Single-residue edits to a minibinder against archaeal elongation factor 1-beta

The starting design was a 66-residue minibinder that rested mainly through its first helix on strands and loops of elongation factor 1-beta from a Euryarchaeota archaeon. Structures and effects all came from computation, with interfaces scored rather than tested at the bench.

Target sequence: MGTVSVIYRVLPQDVETNIETIMEEIKKAVPSDVTLRGMQVKDVAFGLKEVLVAVLMKDEGGKADEVEKKLSTISGVGSVDVLDITLV

Starting binder: SPEQRRQIREHKREIRFYKLVLMILKRAYMRVPPGSGAGKELLEAMGRAIQKIKEHKAGLQEAKNQ

In silico complex, binder last:
């Protein structure tokens, strides 16, 4: 049973959505058995931002999908993508 | 091939992503005054999102041909 590194891309619902509020909710939503390695805000277009979220978790089937779903339920989040899964 | 399947998935993901970005920009555009500076910037941003969609559609077709 190994460890995987996962990068999520979180897109807000609107240009006006407060990205700092989303980042705080992400910290709360990450399960205790998942390590939050960091977050980076990137510009997408016209002030619309995205957050790249880097985590470490055990390589257990469905775990990355479970975290993705949790992030998707955060108020103000429009979508969540899994950009990368790498065994570490 | 695994590489081909990965490339197809990635292009489809990016197409979906930029379509969402475009939708968000369109909503913002409807809220600003016609002909405003903000409206011009939004039209330019929408154009760049459309270009990204076109690029990934072309990449998707190329990956499917491998």
């Amino acid at each position: 049973m190994g460890t995987v590194s996962v990068i999520y891309r979180v897109l807000p619902q609107d240009v006006e959505t407060n990205i700092e509020t989303i980042m705080e909710e992400i910290k709360k939503a990450v399960p205790s058995d998942v390590t939050l390695r960091g977050m980076q805000v990137k510009d997408v277009a016209f002030g619309l931002k995205e957050v790249l979220v880097a985590v470490l978790m055990k390589d257990e089937g469905g775990k990355a999908d479970e975290v993705e779903k949790k992030l998707s339920t955060i108020s103000g989040v429009g979508s969540v993508d899994v950009l990368d899964i790498t065994l570490v | 091939s695994p590489e081909q399947r990965r490339q197809i998935r990635e292009h489809k993901r990016e197409i979906r992503f930029y379509k969402l970005v475009l939708m968000i920009l369109k909503r913002a555009y409807m809220r600003v005054p016609p002909g405003s500076g903000a409206g011009k910037e939004l039209l330019e941003a929408m154009g760049r999102a459309i270009q990204k969609i076109k690029e990934h559609k072309a990449g998707l077709q190329e990956a499917k041909n491998q």

At one end of the interface, binder R13, E14 and R16 met target R9 and D81 to L83. In the middle, binder F17, V21, I24 and L25 covered a largely nonpolar patch formed by target L11, V44, A45 and L48. Farther along, binder R27 and R31 reached the target loop from Q13 to E16, while E41 and L42 of helix 2 lay against target F46. Each step applied one edit to the incumbent, the best design up to that point.

Step 1. I24L was predicted to impair binding and was not kept. In helix 1, I24 had nestled against target L11, Q13, D14 and L48, whereas the leucine variant could not be placed reliably. Since the two residues are isomers, the position of the branch probably mattered.

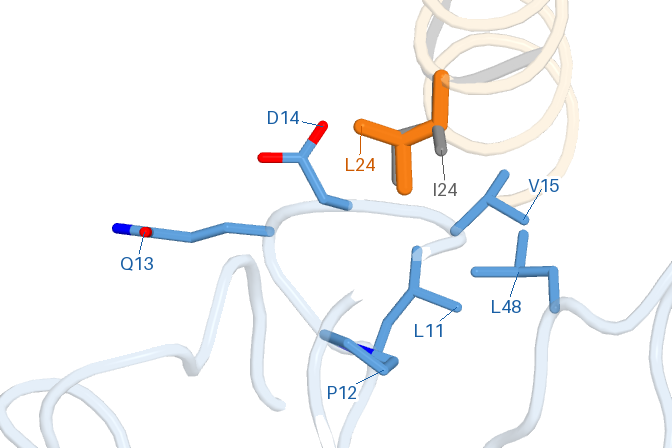
I24L near target L11, Q13, D14 and L48, with the old side chain gray, the new one orange and target residues blue. Only one of the repeated predictions is pictured each time, with dashes for its possible hydrogen bonds; the text counts only contacts that most of the models share.

Step 2. L42I left the ranking essentially unchanged, and the incumbent stood. Both side chains lay against target F46 from helix 2, suggesting that this aromatic ring accepted either aliphatic shape.

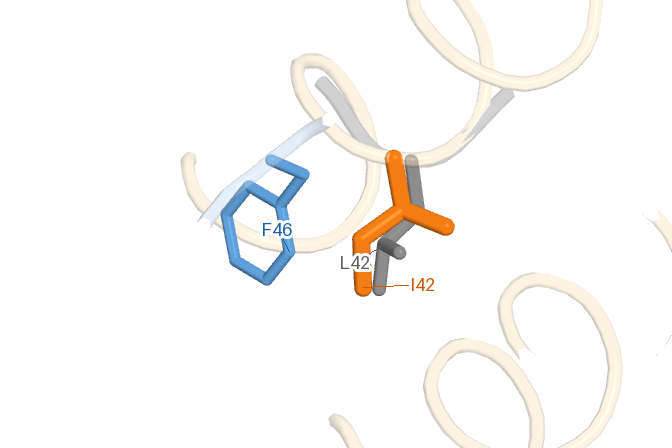
L42I beside target F46.

Step 3. With R27Y, predicted affinity decreased sharply, and the edit was dropped. From helix 1, R27 had formed a hydrogen bond to the backbone of target Q13 and a salt bridge with D14. The variant's placement was uncertain, but a rigid, neutral ring may have suited this acidic loop poorly.

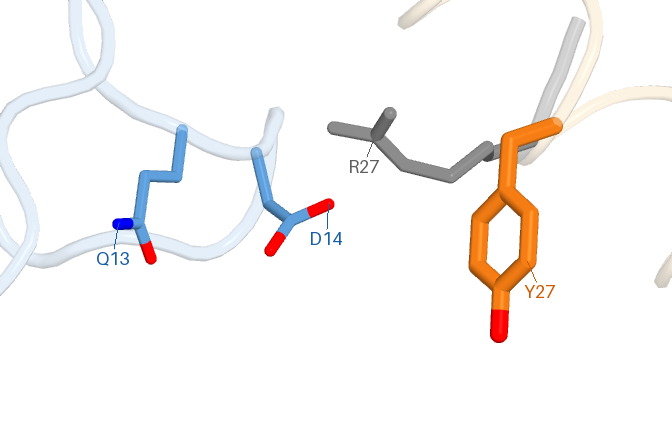
R27Y near target Q13 and D14, with the variant laid onto the earlier design's pose.

Step 4. K52Q ranked level with the incumbent and was not adopted. Neither residue at this helix 2 position touched the target consistently, which may explain why losing the charge mattered little.

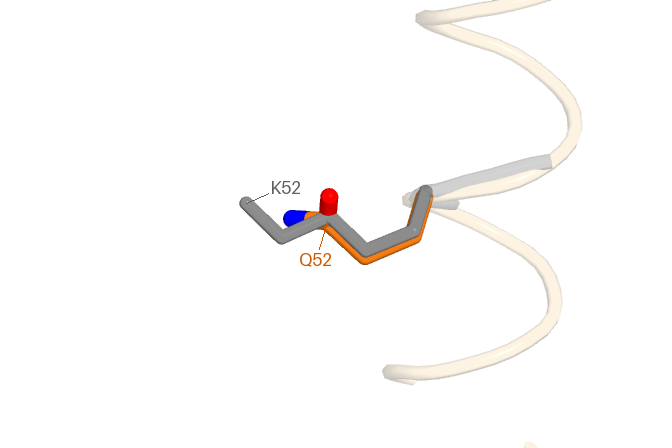
K52Q, with no target residue close enough to be drawn.

Step 5. F17Y was predicted to improve binding and became the incumbent. Like phenylalanine, the tyrosine in helix 1 lay against target R9 and L11, but it also formed a hydrogen bond to target E50. The gain plausibly came from a hydroxyl that reached a carboxylate without disturbing the ring's fit.

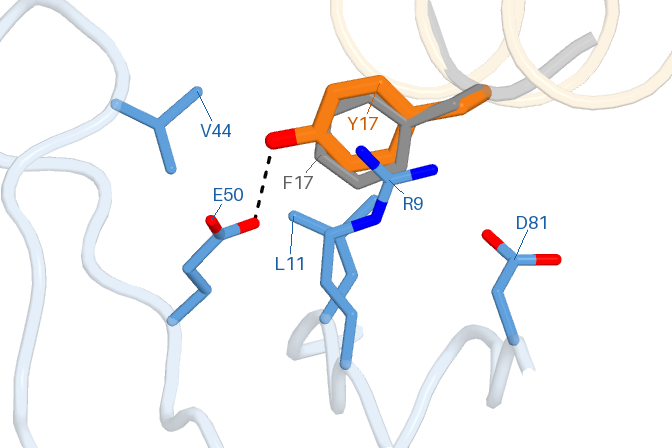
F17Y among target R9, L11, V44, E50 and D81.

Step 6. Y17L was far inferior by the score, so tyrosine stayed. No dependable binding geometry emerged for the variant. Leucine offers neither a flat ring for target R9 and L11 nor a donor for E50, and its hydrophobicity alone was apparently insufficient.

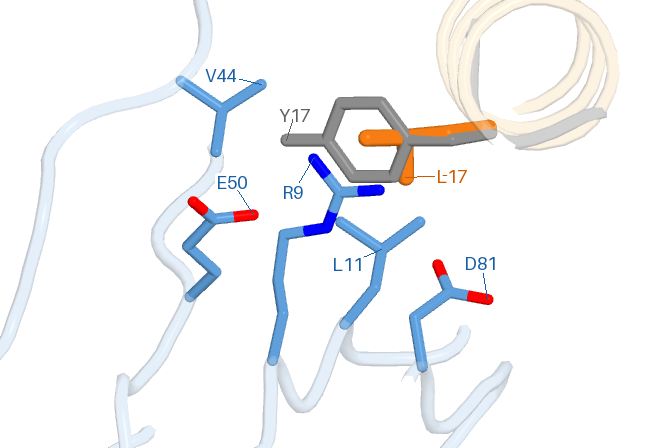
Y17L among target R9, L11, V44, E50 and D81, with the variant laid onto the earlier design's pose.

Step 7. E14D ranked much lower and was discarded. Both acids formed a salt bridge from helix 1 to target R9, so the contacts did not explain the loss. Aspartate is one methylene shorter and less favorable in helices, and either property could have contributed.

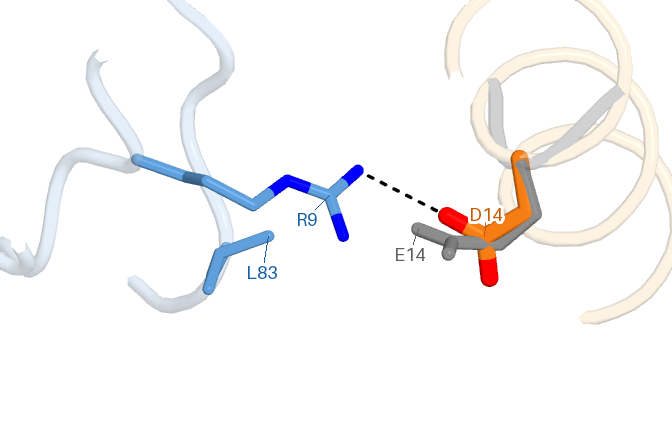
E14D near target R9 and L83.

Step 8. R13A was predicted to impair binding severely and was rejected. Despite lying near the like charge of target R9, R13 in helix 1 had rested against target D81 and L83 and hydrogen-bonded to the V82 backbone. Alanine is too short to reproduce these contacts, and the variant's position on the target was uncertain.

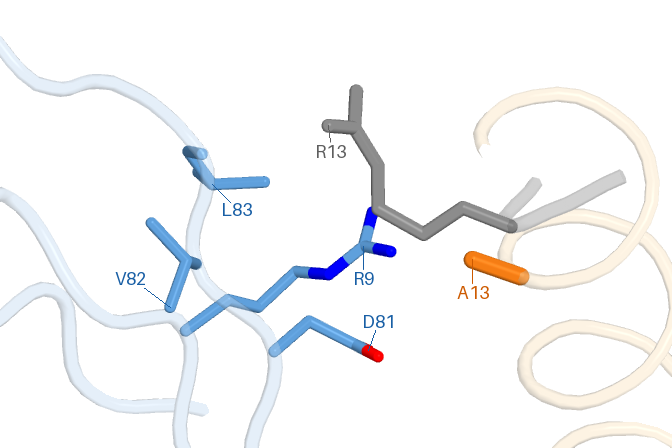
R13A near target R9, D81, V82 and L83.

Step 9. R13H also ranked far below the incumbent and was set aside. The complex could not be modelled with confidence. Histidine can donate a hydrogen bond, but it probably lacked the reach that took arginine to the backbone of target V82.

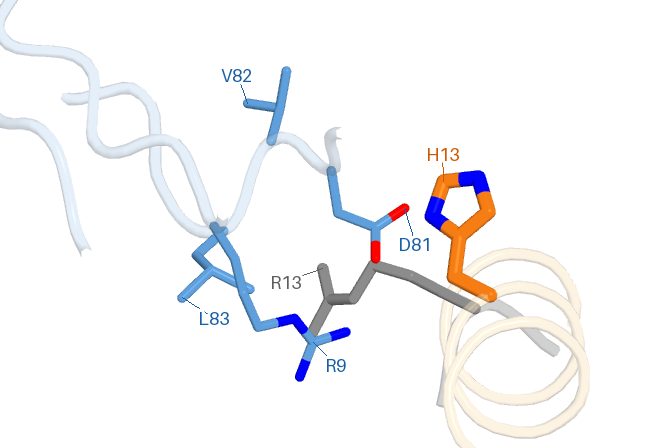
R13H near target R9, D81, V82 and L83.

Step 10. For R13W, predicted affinity again decreased steeply, and arginine was retained. This variant, too, lacked a reliable placement, so bulk did not appear to replace the contacts with target D81 to L83. Together, the three edits suggested a need for a long, flexible hydrogen-bond donor.

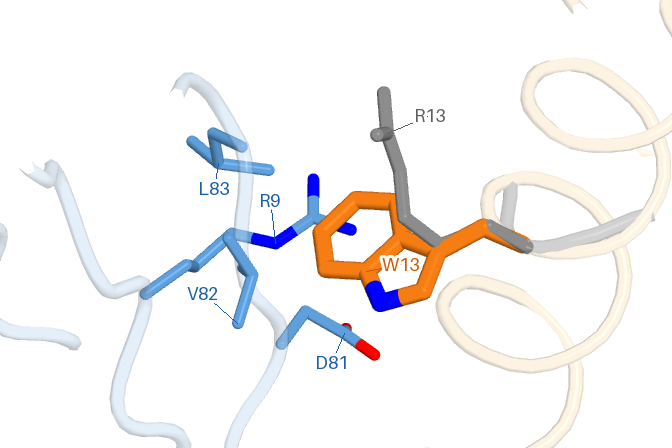
R13W near target R9, D81, V82 and L83, with the variant laid onto the earlier design's pose.

Step 11. L43I was superior by the score and joined F17Y in the incumbent. Neither side chain at this helix 2 position made lasting contact with the target, leaving the gain unexplained. An indirect effect on the packing of the binder's helices was one possibility.

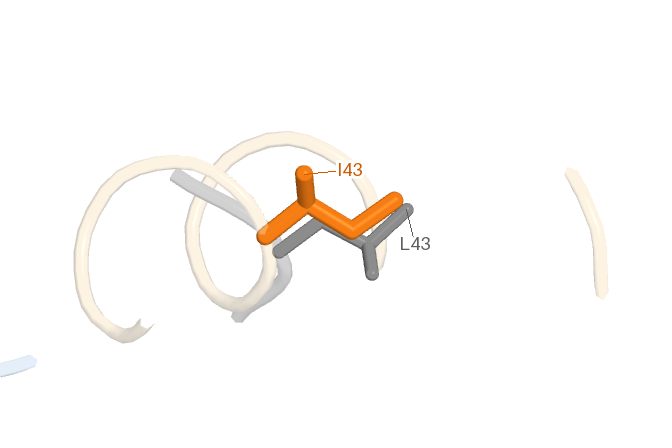
L43I, with no target residue close enough to be drawn.

Step 12. Y17W ranked far lower and was not carried forward. Tryptophan preserved the contacts with target R9 and L11 and the hydrogen bond to E50, and additionally touched V10, S79 and D81. Binder I24, meanwhile, lost a contact it had been making with target V15. The larger ring may have crowded the site, so that touching more of the target did not mean fitting it better.

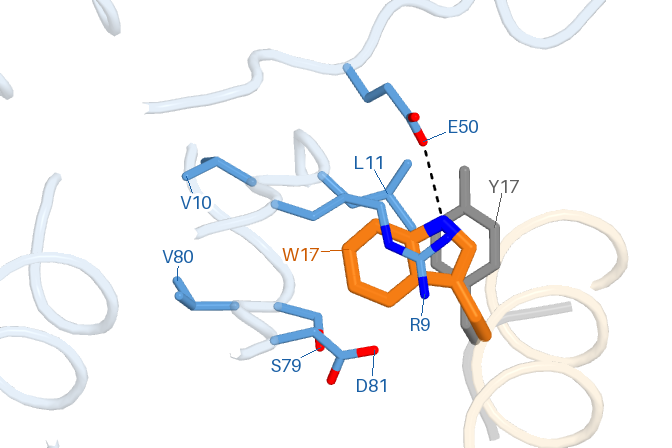
Y17W among target R9, V10, L11, E50, S79 and D81.

Step 13. L25R brought a large decrease in predicted affinity and was abandoned. L25 in helix 1 had lain against target A45, while the arginine variant could not be positioned with any certainty. A long, charged side chain was probably ill suited to this nonpolar spot.

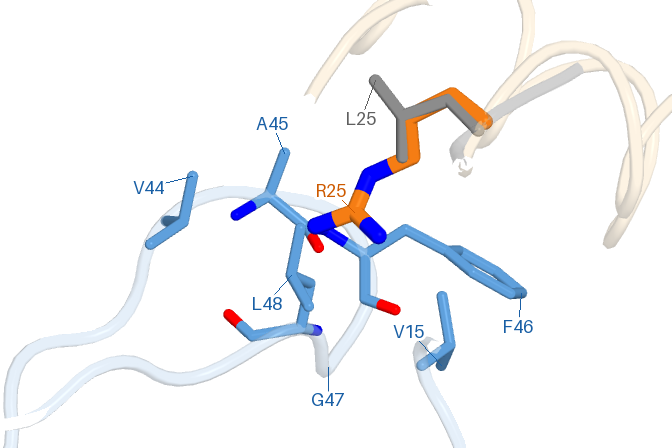
L25R near target V44, A45, F46 and L48, with the variant laid onto the earlier design's pose.

Step 14. E62A was about equal by the score, and the incumbent remained. Neither residue, late in helix 2, engaged the target steadily. The contact between binder I24 and target V15 disappeared here too, so its loss alone was unlikely to explain step 12.

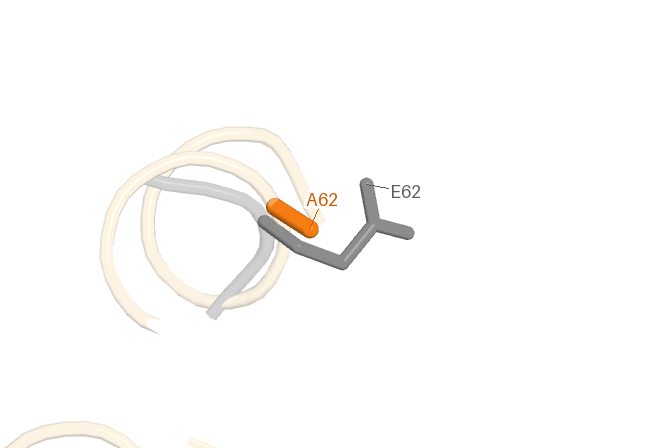
E62A, with no target residue close enough to be drawn.

Step 15. R27K had no clear effect on predicted binding and was not taken up. In this incumbent, R27 held the hydrogen bond to the target Q13 backbone but no longer the salt bridge with D14. Lysine made no persistent target contact, and binder I24 again parted from target V15. The hydrogen bond thus seemed dispensable, and the contrast with R27Y suggested that flexibility or positive charge mattered more.

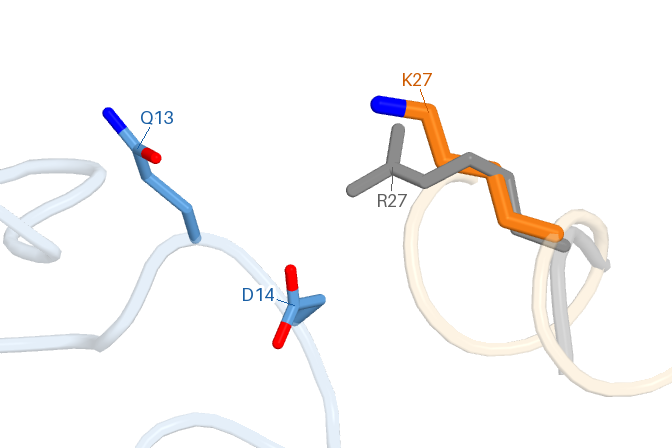
R27K near target Q13 and D14.

Step 16. K26F was predicted to improve binding greatly and became the incumbent. Neither lysine nor phenylalanine at this helix 1 position was in regular contact with the target, so the interface offered no direct explanation. The ring may have stabilized the binder's own fold next to the contact residues I24 and L25.

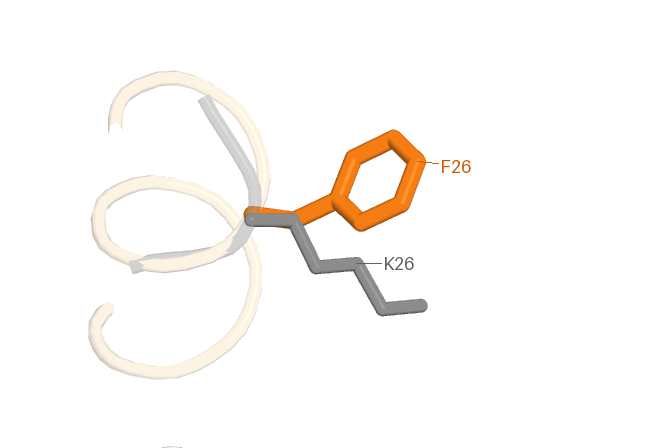
K26F, with no target residue close enough to be drawn.

Step 17. V21M was markedly inferior by the score and was declined. V21 in helix 1 had sat against target L11 and V44. With methionine, the binder adopted a different pose in which this residue had no stable target contact, suggesting that the longer side chain did not fit where valine had.

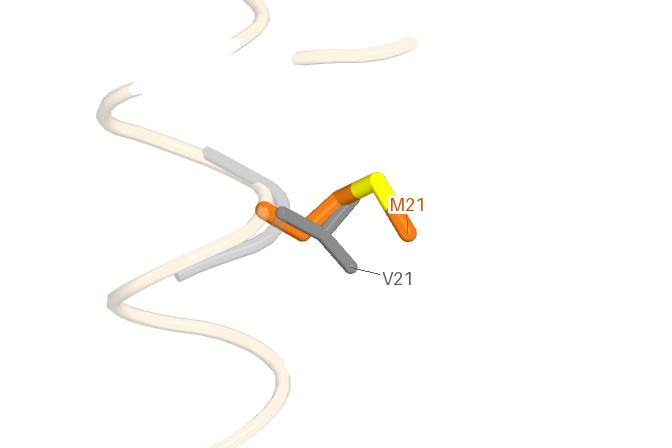
V21M, with the old binder laid onto the new pose and no target residue close enough to be drawn.

The best design overall was that of step 16, carrying F17Y, K26F and L43I. It ranked far higher than the starting design, and its interface was predicted with confidence.

Final binder: SPEQRRQIREHKREIRYYKLVLMILFRAYMRVPPGSGAGKELIEAMGRAIQKIKEHKAGLQEAKNQ

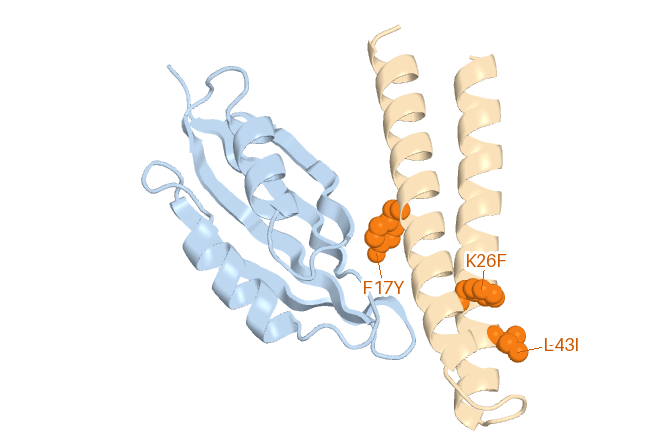
The whole final complex, with the target pale blue, the binder pale orange and side chains that differ from the start shown as orange spheres.

Against this target, the predictions favored a closely fitted face on helix 1. Binder position 13 preferred arginine, reaching target D81 to L83, and position 14 preferred glutamate opposite target R9. At position 17, tyrosine did best, covering target R9 and L11 while bonding to E50. The nonpolar patch favored compact aliphatic residues, with valine at 21, isoleucine at 24 and leucine at 25. Position 27 accepted arginine or lysine, and position 42 accepted leucine or isoleucine against target F46. Binder R31, paired with target E16, and A38 and E41, beside F46, completed the interface but were never varied.

Away from the contacts, the predictions favored phenylalanine at 26 and isoleucine at 43, for reasons that remained unclear. They disfavored alanine or rings at 13, a shorter acid at 14, leucine or tryptophan at 17, a longer chain at 21, shifted branching at 24, arginine at 25 and tyrosine at 27.